User: The target is a BrnT family toxin from Paraburkholderia.

Target sequence: MYNKSNGIEFDPAKDQINRSKHGVSLALAESFEWDSALDALDDRYAYGEPRFIAYGLISDRVYCLVYTLRGETLRAISLRKANKREVNDYVEQAHYRDAE

Starting minibinder: QLTRDELVEIALERFGDVFREGFSPRNRRLFALLGERFLTSHNPGRVDRIARAVLNAIEDGTLAEDEDAEADAADAEEAAQ

Here is the predicted structure of the unmutated complex.
């Protein structure tokens, strides 16, 4: 689980694609709530570097964030609202305890 | 042990002003899960946050659409770059 506040980076070209395709900026990943997030290694393709997928809250919606780590900086690759299956899985599996 | 119907009623009681008119059978399992989490959680504020996120997904139509497989594939292709 990524829980550092070291900032978010992203490729501007990927941000433009994400805004066109999903209607949100990758910059919104800065607001992602990691304390209640579920994350795992993203092994859907052979990416050449480790990629992760996380489900968590931004404001009052569940989002799906795909990212990689560059040192201590999160590099956002894709961000979108979670779909039906993902919302259901998130509700079933989310951590309902305070971390602190 | 509570039944699914009882858990749905608990969720409707706690979160139900919106759910009462927007409730559908395909969301019934999700409502039961929210009811169960409300009864069992040591962090009811987090359950409330998650329930509001579910309500917003229902209101904007996300929970009515089935885009699961295509969305996963598209995200993976973007990530492969």
């Amino acid at each position: 689980m990524y829980n550092k506040s070291n900032g978010i980076e992203f490729d501007p070209a990927k941000d433009q694609i994400n805004r066109s395709k999903h209607g949100v900026s990758l910059a919104l990943a800065e607001s992602f709530e990691w304390d209640s997030a579920l994350d795992a290694l993203d092994d859907r393709y052979a990416y050449g570097e480790p990629r992760f997928i996380a489900y968590g809250l931004i404001s009052d919606r569940v989002y799906c964030l795909v990212y990689t780590l560059r040192g201590e900086t999160l590099r956002a690759i894709s961000l979108r609202k979670a779909n039906k299956r993902e919302v259901n899985d998130y509700v079933e599996q989310a951590h309902y305890r305070d971390a602190e | 042990q509570l039944t699914r119907d009882e858990l749905v009623e608990i969720a409707l009681e706690r979160f139900g002003d919106v759910f009462r008119e927007g409730f559908s059978p395909r969301n019934r399992r999700l409502f039961a899960l929210l009811g169960e989490r409300f009864l069992t959680s040591h962090n009811p504020g987090r359950v409330d946050r998650i329930a509001r996120a579910v309500l917003n997904a229902i209101e904007d139509g996300t929970l009515a659409e089935d885009e699961d497989a295509e969305a996963d594939a598209a995200d993976a292709e973007e990530a492969a770059q």

All structures and binding effects discussed here are computed, with none measured.

What does R to F at position 46 of the binder do?

Expert: It is expected to enhance affinity. In helix 3, R46 lies against target S36 and Y96 and hydrogen-bonds to the backbone of H95 and R97. F46 gives up those bonds and nestles against target S36, A94, H95 and Y96, suggesting that this patch suits a nonpolar ring. Nearby, binder I50 gains target V91, while binder R37 and S41 lose touch with target Y96. This candidate becomes the running best.

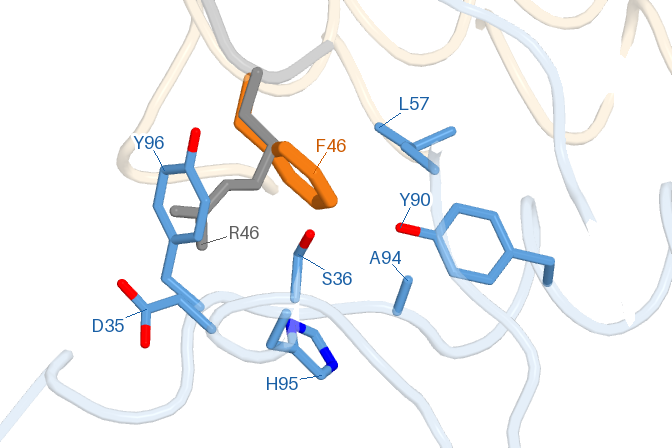
R to F at position 46, with the old side chain gray, the new one orange and target residues, including S36, A94 and Y96, blue. Each close-up shows one of several predicted models, with close polar atoms joined by dashes; the text goes by what most predictions agree on, which may be fewer bonds.

User: What about F to E at position 46 with A to E at position 76?

Expert: Predicted affinity falls sharply. Binder F46 had its patch around target Y96, and A76 in helix 4 rested on target Y45, but this candidate cannot be placed reliably. Charge may be unwelcome at either packing site, though the two effects cannot be separated.

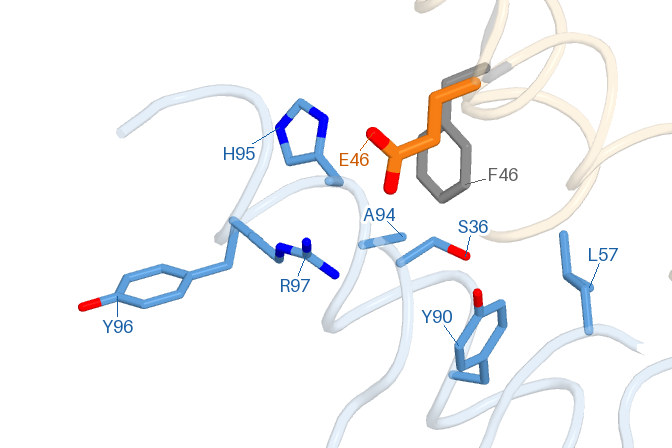
F to E at position 46, near target S36, H95 and Y96.

User: And A to E at position 79?

Expert: The mutation is predicted to be neutral. In helix 4, A79 touches target V66 and hydrogen-bonds through its backbone to target R51. E79 instead forms a salt bridge with target R75, perhaps an even trade. The running best keeps alanine.

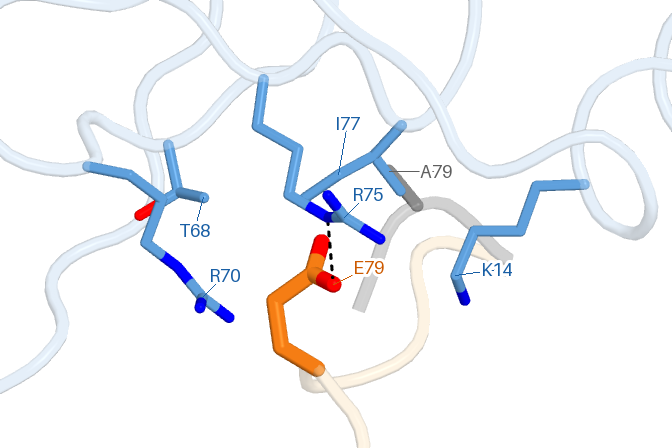
A to E at position 79, near target R75 and I77, with the old binder laid onto the new pose.

User: How do R to K at position 49 and D to W at position 60 fare together?

Expert: The predicted effect is strongly negative. In helix 3, R49 formed salt bridges with target E33 and D60, while the binder's own D60 paired with target R61 and K81. No trustworthy pose emerges afterward. Lysine's shorter reach or tryptophan's uncharged bulk could disrupt this network.

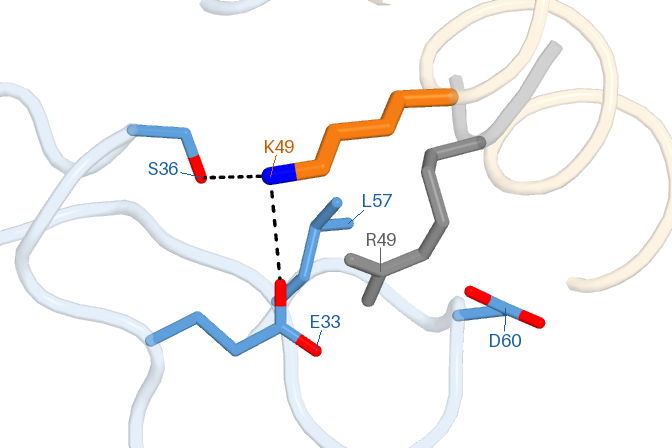
R to K at position 49, near target E33, L57 and D60.

User: What happens with R to Q at position 37?

Expert: Predicted affinity is about unchanged. At this helix 2 site, glutamine hydrogen-bonds to the backbone of target V91 and A94 just as arginine does, so those bonds seem not to need a charge. R37 stays.

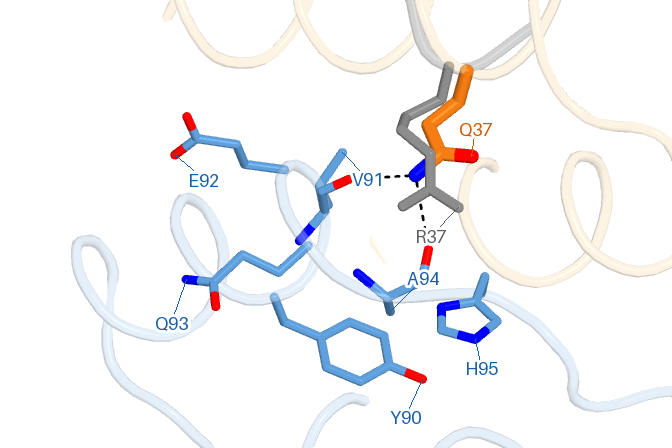
R to Q at position 37, near target V91 and A94.

User: What about L to I at position 33 with N to D at position 43?

Expert: This candidate is a better predicted binder. In helix 2, L33 touched target E92, and I33 reaches target V91 as well. Loop residue 43 lies against target Y96 before and after. The added nonpolar contact may help, but neither mutation is tested alone. Both enter the running best.

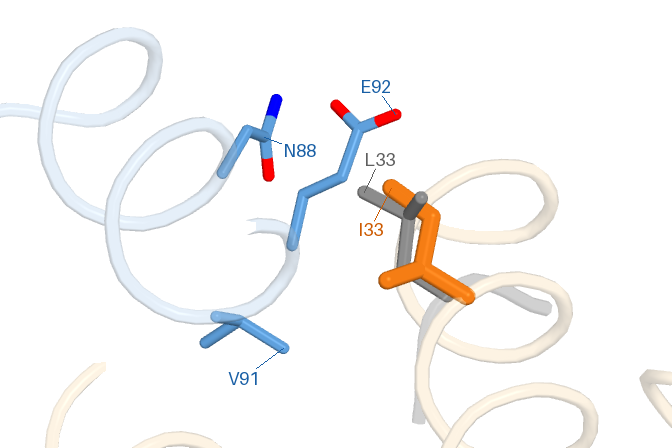
L to I at position 33, near target N88, V91 and E92.

User: And L to W at position 34?

Expert: It is expected to reduce affinity greatly. L34 in helix 2 sits against target V91, whereas the tryptophan version has no dependable bound arrangement. The large ring probably does not fit where leucine does.

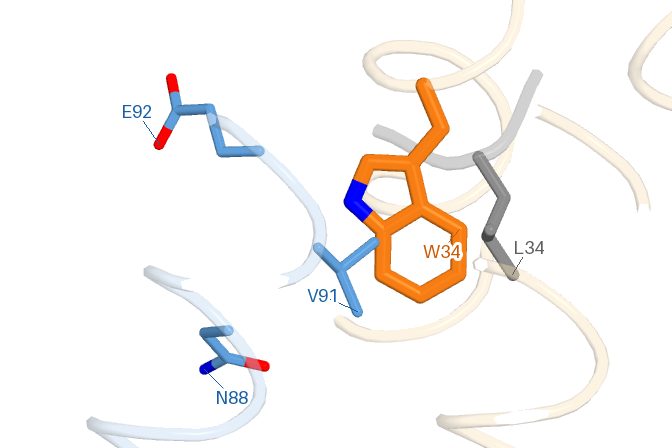
L to W at position 34, near target V91, with the variant laid onto the earlier design's pose.

User: What does F to Y at position 46 do?

Expert: It is predicted to be highly deleterious. Tyrosine keeps target S36, A94 and H95 and adds a hydrogen bond to target Y90, but no longer packs against target Y96. Gains elsewhere, including a salt bridge from binder D68 to target K84, do not compensate. Accommodating the hydroxyl may pull the ring from a more valuable contact.

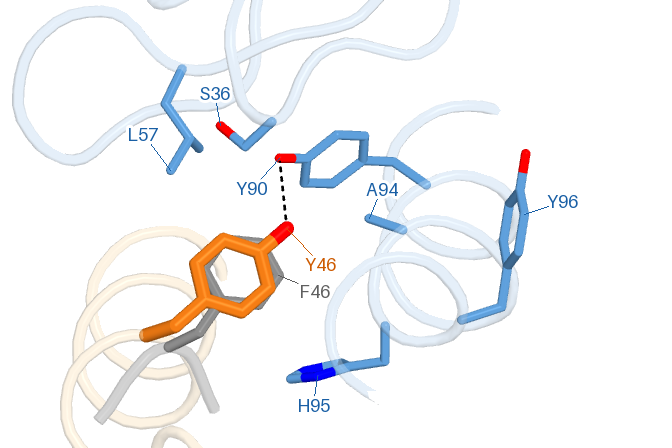
F to Y at position 46, near target S36, Y90 and Y96.

User: How about F to M at position 46 with A to E at position 74?

Expert: This is a much poorer predicted binder, and its placement is uncertain. Flexible methionine replaces the ring that met target Y96, while a charge appears in helix 4 where A74 only grazed target K21. Losing the ring is a plausible cause, though the pairing leaves that open.

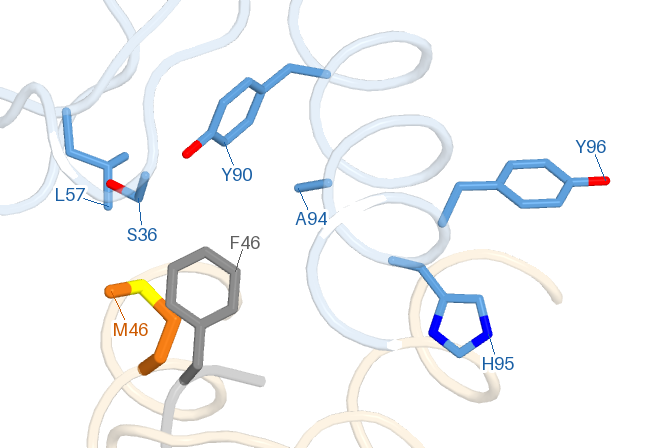
F to M at position 46, near target S36, A94 and Y96.

User: And L to H at position 63?

Expert: Predicted affinity falls steeply. This loop leucine rests on target K84 and V87, and with histidine no convincing complex is found. A polar ring likely makes a poor partner for valine and the hydrocarbon stretch of lysine.

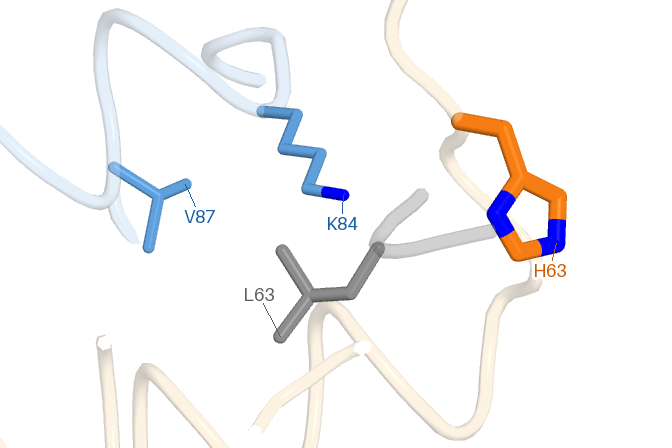
L to H at position 63, near target K84 and V87, with the variant laid onto the earlier design's pose.

User: What comes of A to L at position 79?

Expert: The predicted effect is large and negative. In the running best, A79 only brushes target R51. Leucine packs against it, but binder I33 loses target V91 and binder F46 loses target A94. Despite some new helix 3 contacts, leucine may shift the binder into a less favorable position.

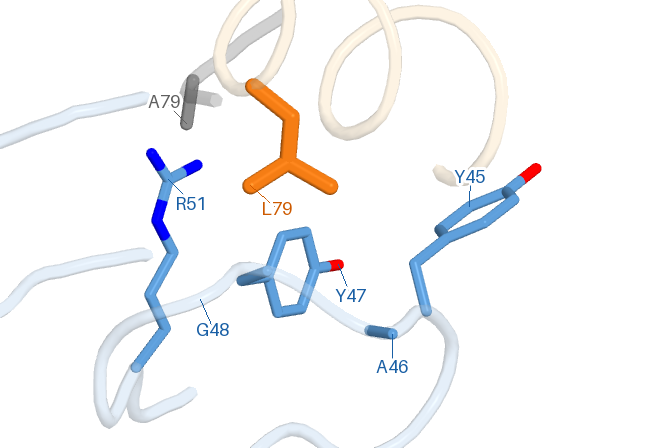
A to L at position 79, near target Y47 and R51, with the old binder laid onto the new pose.

User: What about D to Q at position 72?

Expert: That is expected to reduce affinity. D72 in helix 4 lightly touches target R85, while glutamine finds no lasting partner. Even a loosely placed negative charge may supply useful attraction to that arginine.

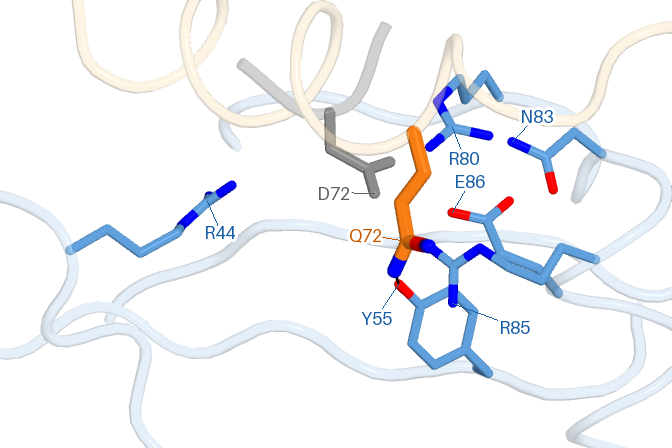
D to Q at position 72, near target R80, R85 and E86.

User: And R to N at position 49 with E to Q at position 67?

Expert: Together they are predicted to be strongly deleterious. Binder R49 paired with target E33 and D60, and loop residue E67 skimmed target K84. The new pose is too uncertain to read. Short, neutral asparagine cannot form those salt bridges, which may matter most, although its effect is not isolated.

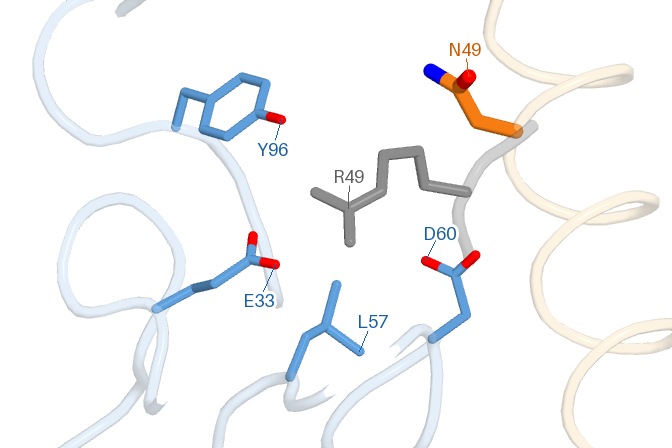
R to N at position 49, near target E33 and D60, with the variant laid onto the earlier design's pose.

User: How do F to P at position 46 and E to D at position 67 fare?

Expert: They make a far poorer predicted binder. Proline holds none of phenylalanine's contacts with target S36, A94, H95 and Y96, while binder residue 67 still just reaches target K84. Lost packing or a disturbed helix 3 could explain this, though D67 may contribute.

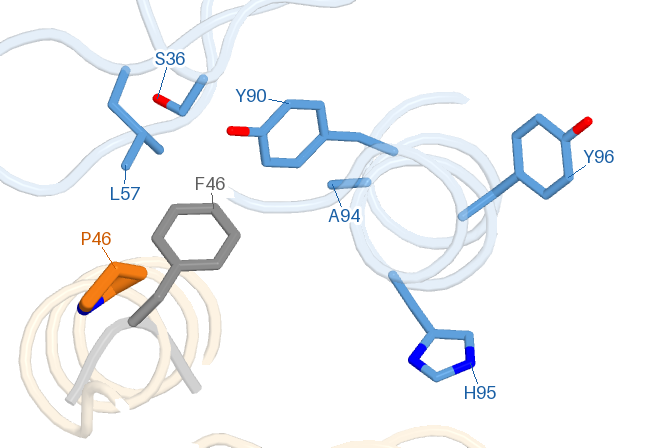
F to P at position 46, near target S36, H95 and Y96.

User: What about A to I at position 11 with H to R at position 42?

Expert: Predicted affinity rises. Loop residue H42 hardly reached target E100. R42 forms a salt bridge with it, lies along target R97 and D98, and makes a backbone-to-backbone hydrogen bond with R97. A long, positive side chain seems suited to this acidic tail. Position 11 in helix 1 has no stable target contact either way, but an indirect contribution is possible. Both mutations join the running best.

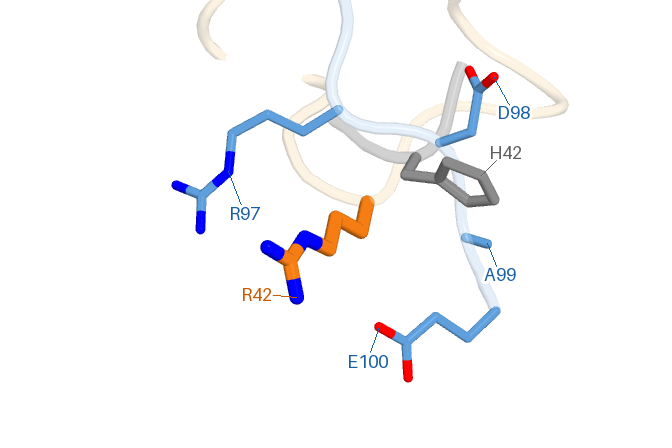
H to R at position 42, near target R97, D98 and E100.

User: And A to T at position 76?

Expert: A large fall in affinity is predicted. A76 sits against target Y45, whereas threonine has no consistent contact. Its branched side chain may crowd the site or weaken helix 4, since threonine favors helices less than alanine does.

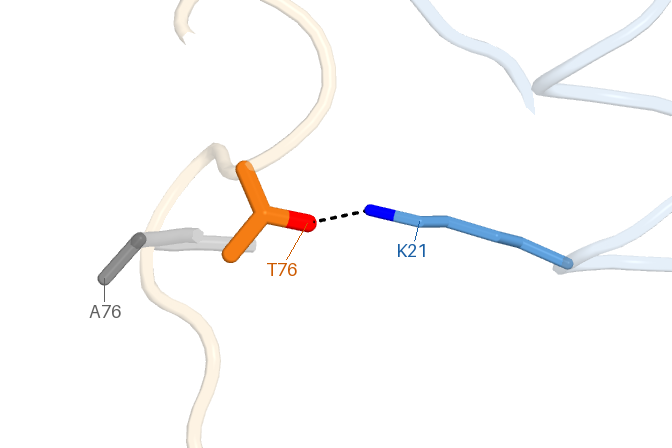
A to T at position 76, near target K21, with the old binder laid onto the new pose.

User: What happens with E to D at position 67 and A to I at position 71?

Expert: The predicted effect is negative. In helix 4, A71 scarcely met target N83, while I71 engages target R44 and I53. Binder residue 67 goes from no regular contact to brushing target K84 and R85. Elsewhere, binder R37 trades target Y96 and D98 for backbone bonds to V91 and A94, and binder T40 loses its bond to target A99. A looser hold on the tail may outweigh the new packing.

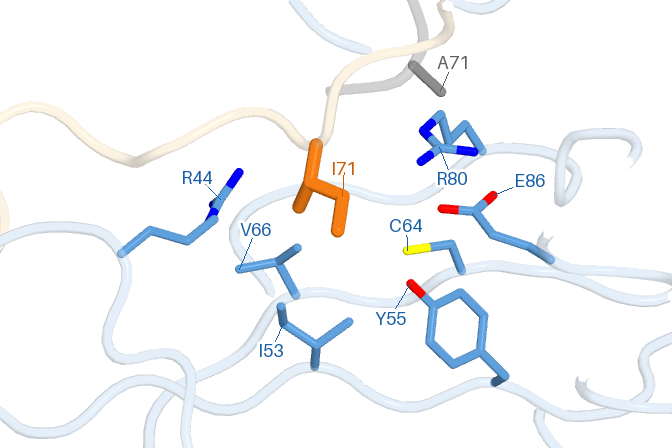
A to I at position 71, near target R44 and I53, with the old binder laid onto the new pose.

User: And D to F at position 66 with E to Q at position 67?

Expert: The pair is expected to reduce affinity. Neither loop residue had a persistent target contact. F66 now grazes target K84, Q67 remains free, and binder R52 loses target D60. Removing negative charge near a basic surface may hurt, but the contacts offer no clear explanation.

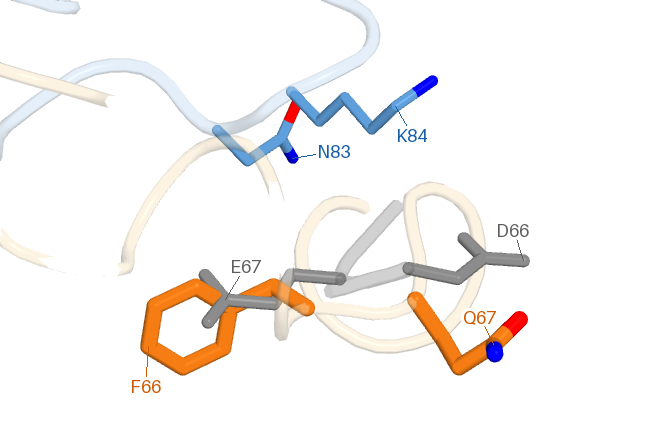
D to F at position 66 and E to Q at position 67, near target N83 and K84.

User: Which design is best overall?

Expert: It combines A to I at position 11, L to I at position 33, H to R at position 42, N to D at position 43 and R to F at position 46. It is a far better predicted binder than the start, with a confidently modelled interface.

Its sequence: QLTRDELVEIILERFGDVFREGFSPRNRRLFAILGERFLTSRDPGFVDRIARAVLNAIEDGTLAEDEDAEADAADAEEAAQ

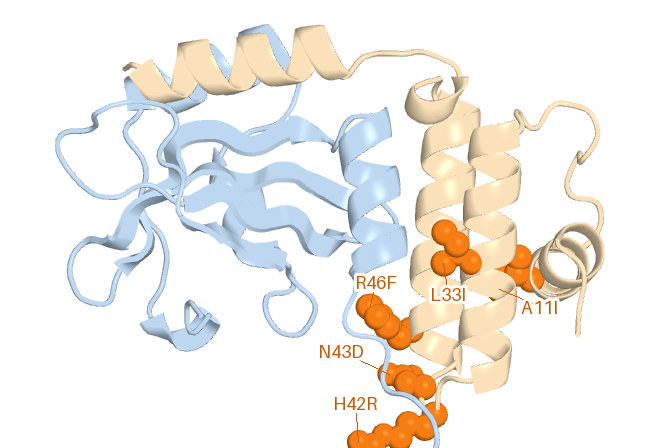
The whole final complex, with the target pale blue, the binder pale orange and side chains that differ from the start as orange spheres.

User: What does this target want from a binder?

Expert: The predictions favor a closely fitted nonpolar core. Binder L30, I33 and L34 gather around target V91, binder F46, V47 and I50 meet target Y96, and binder L63 covers target K84 and V87. At position 46, phenylalanine is preferred to both arginine and tyrosine.

Around that core, they favor complementary charges. Binder R37 and R42 hold the target's tail at D98 and E100, and binder R49 pairs with target E33. Aspartates at binder positions 60, 72 and 75 face target arginines, including R61, R85 and R80.

They argue against tryptophan at 34, histidine at 63, glutamine at 72, threonine at 76 and leucine at 79. Replacing binder R49 also looks risky, though that evidence comes only from paired mutations. New contacts that come at the expense of packing around target V91 and Y96, or of the hold on the tail, tend to accompany lower predicted affinity.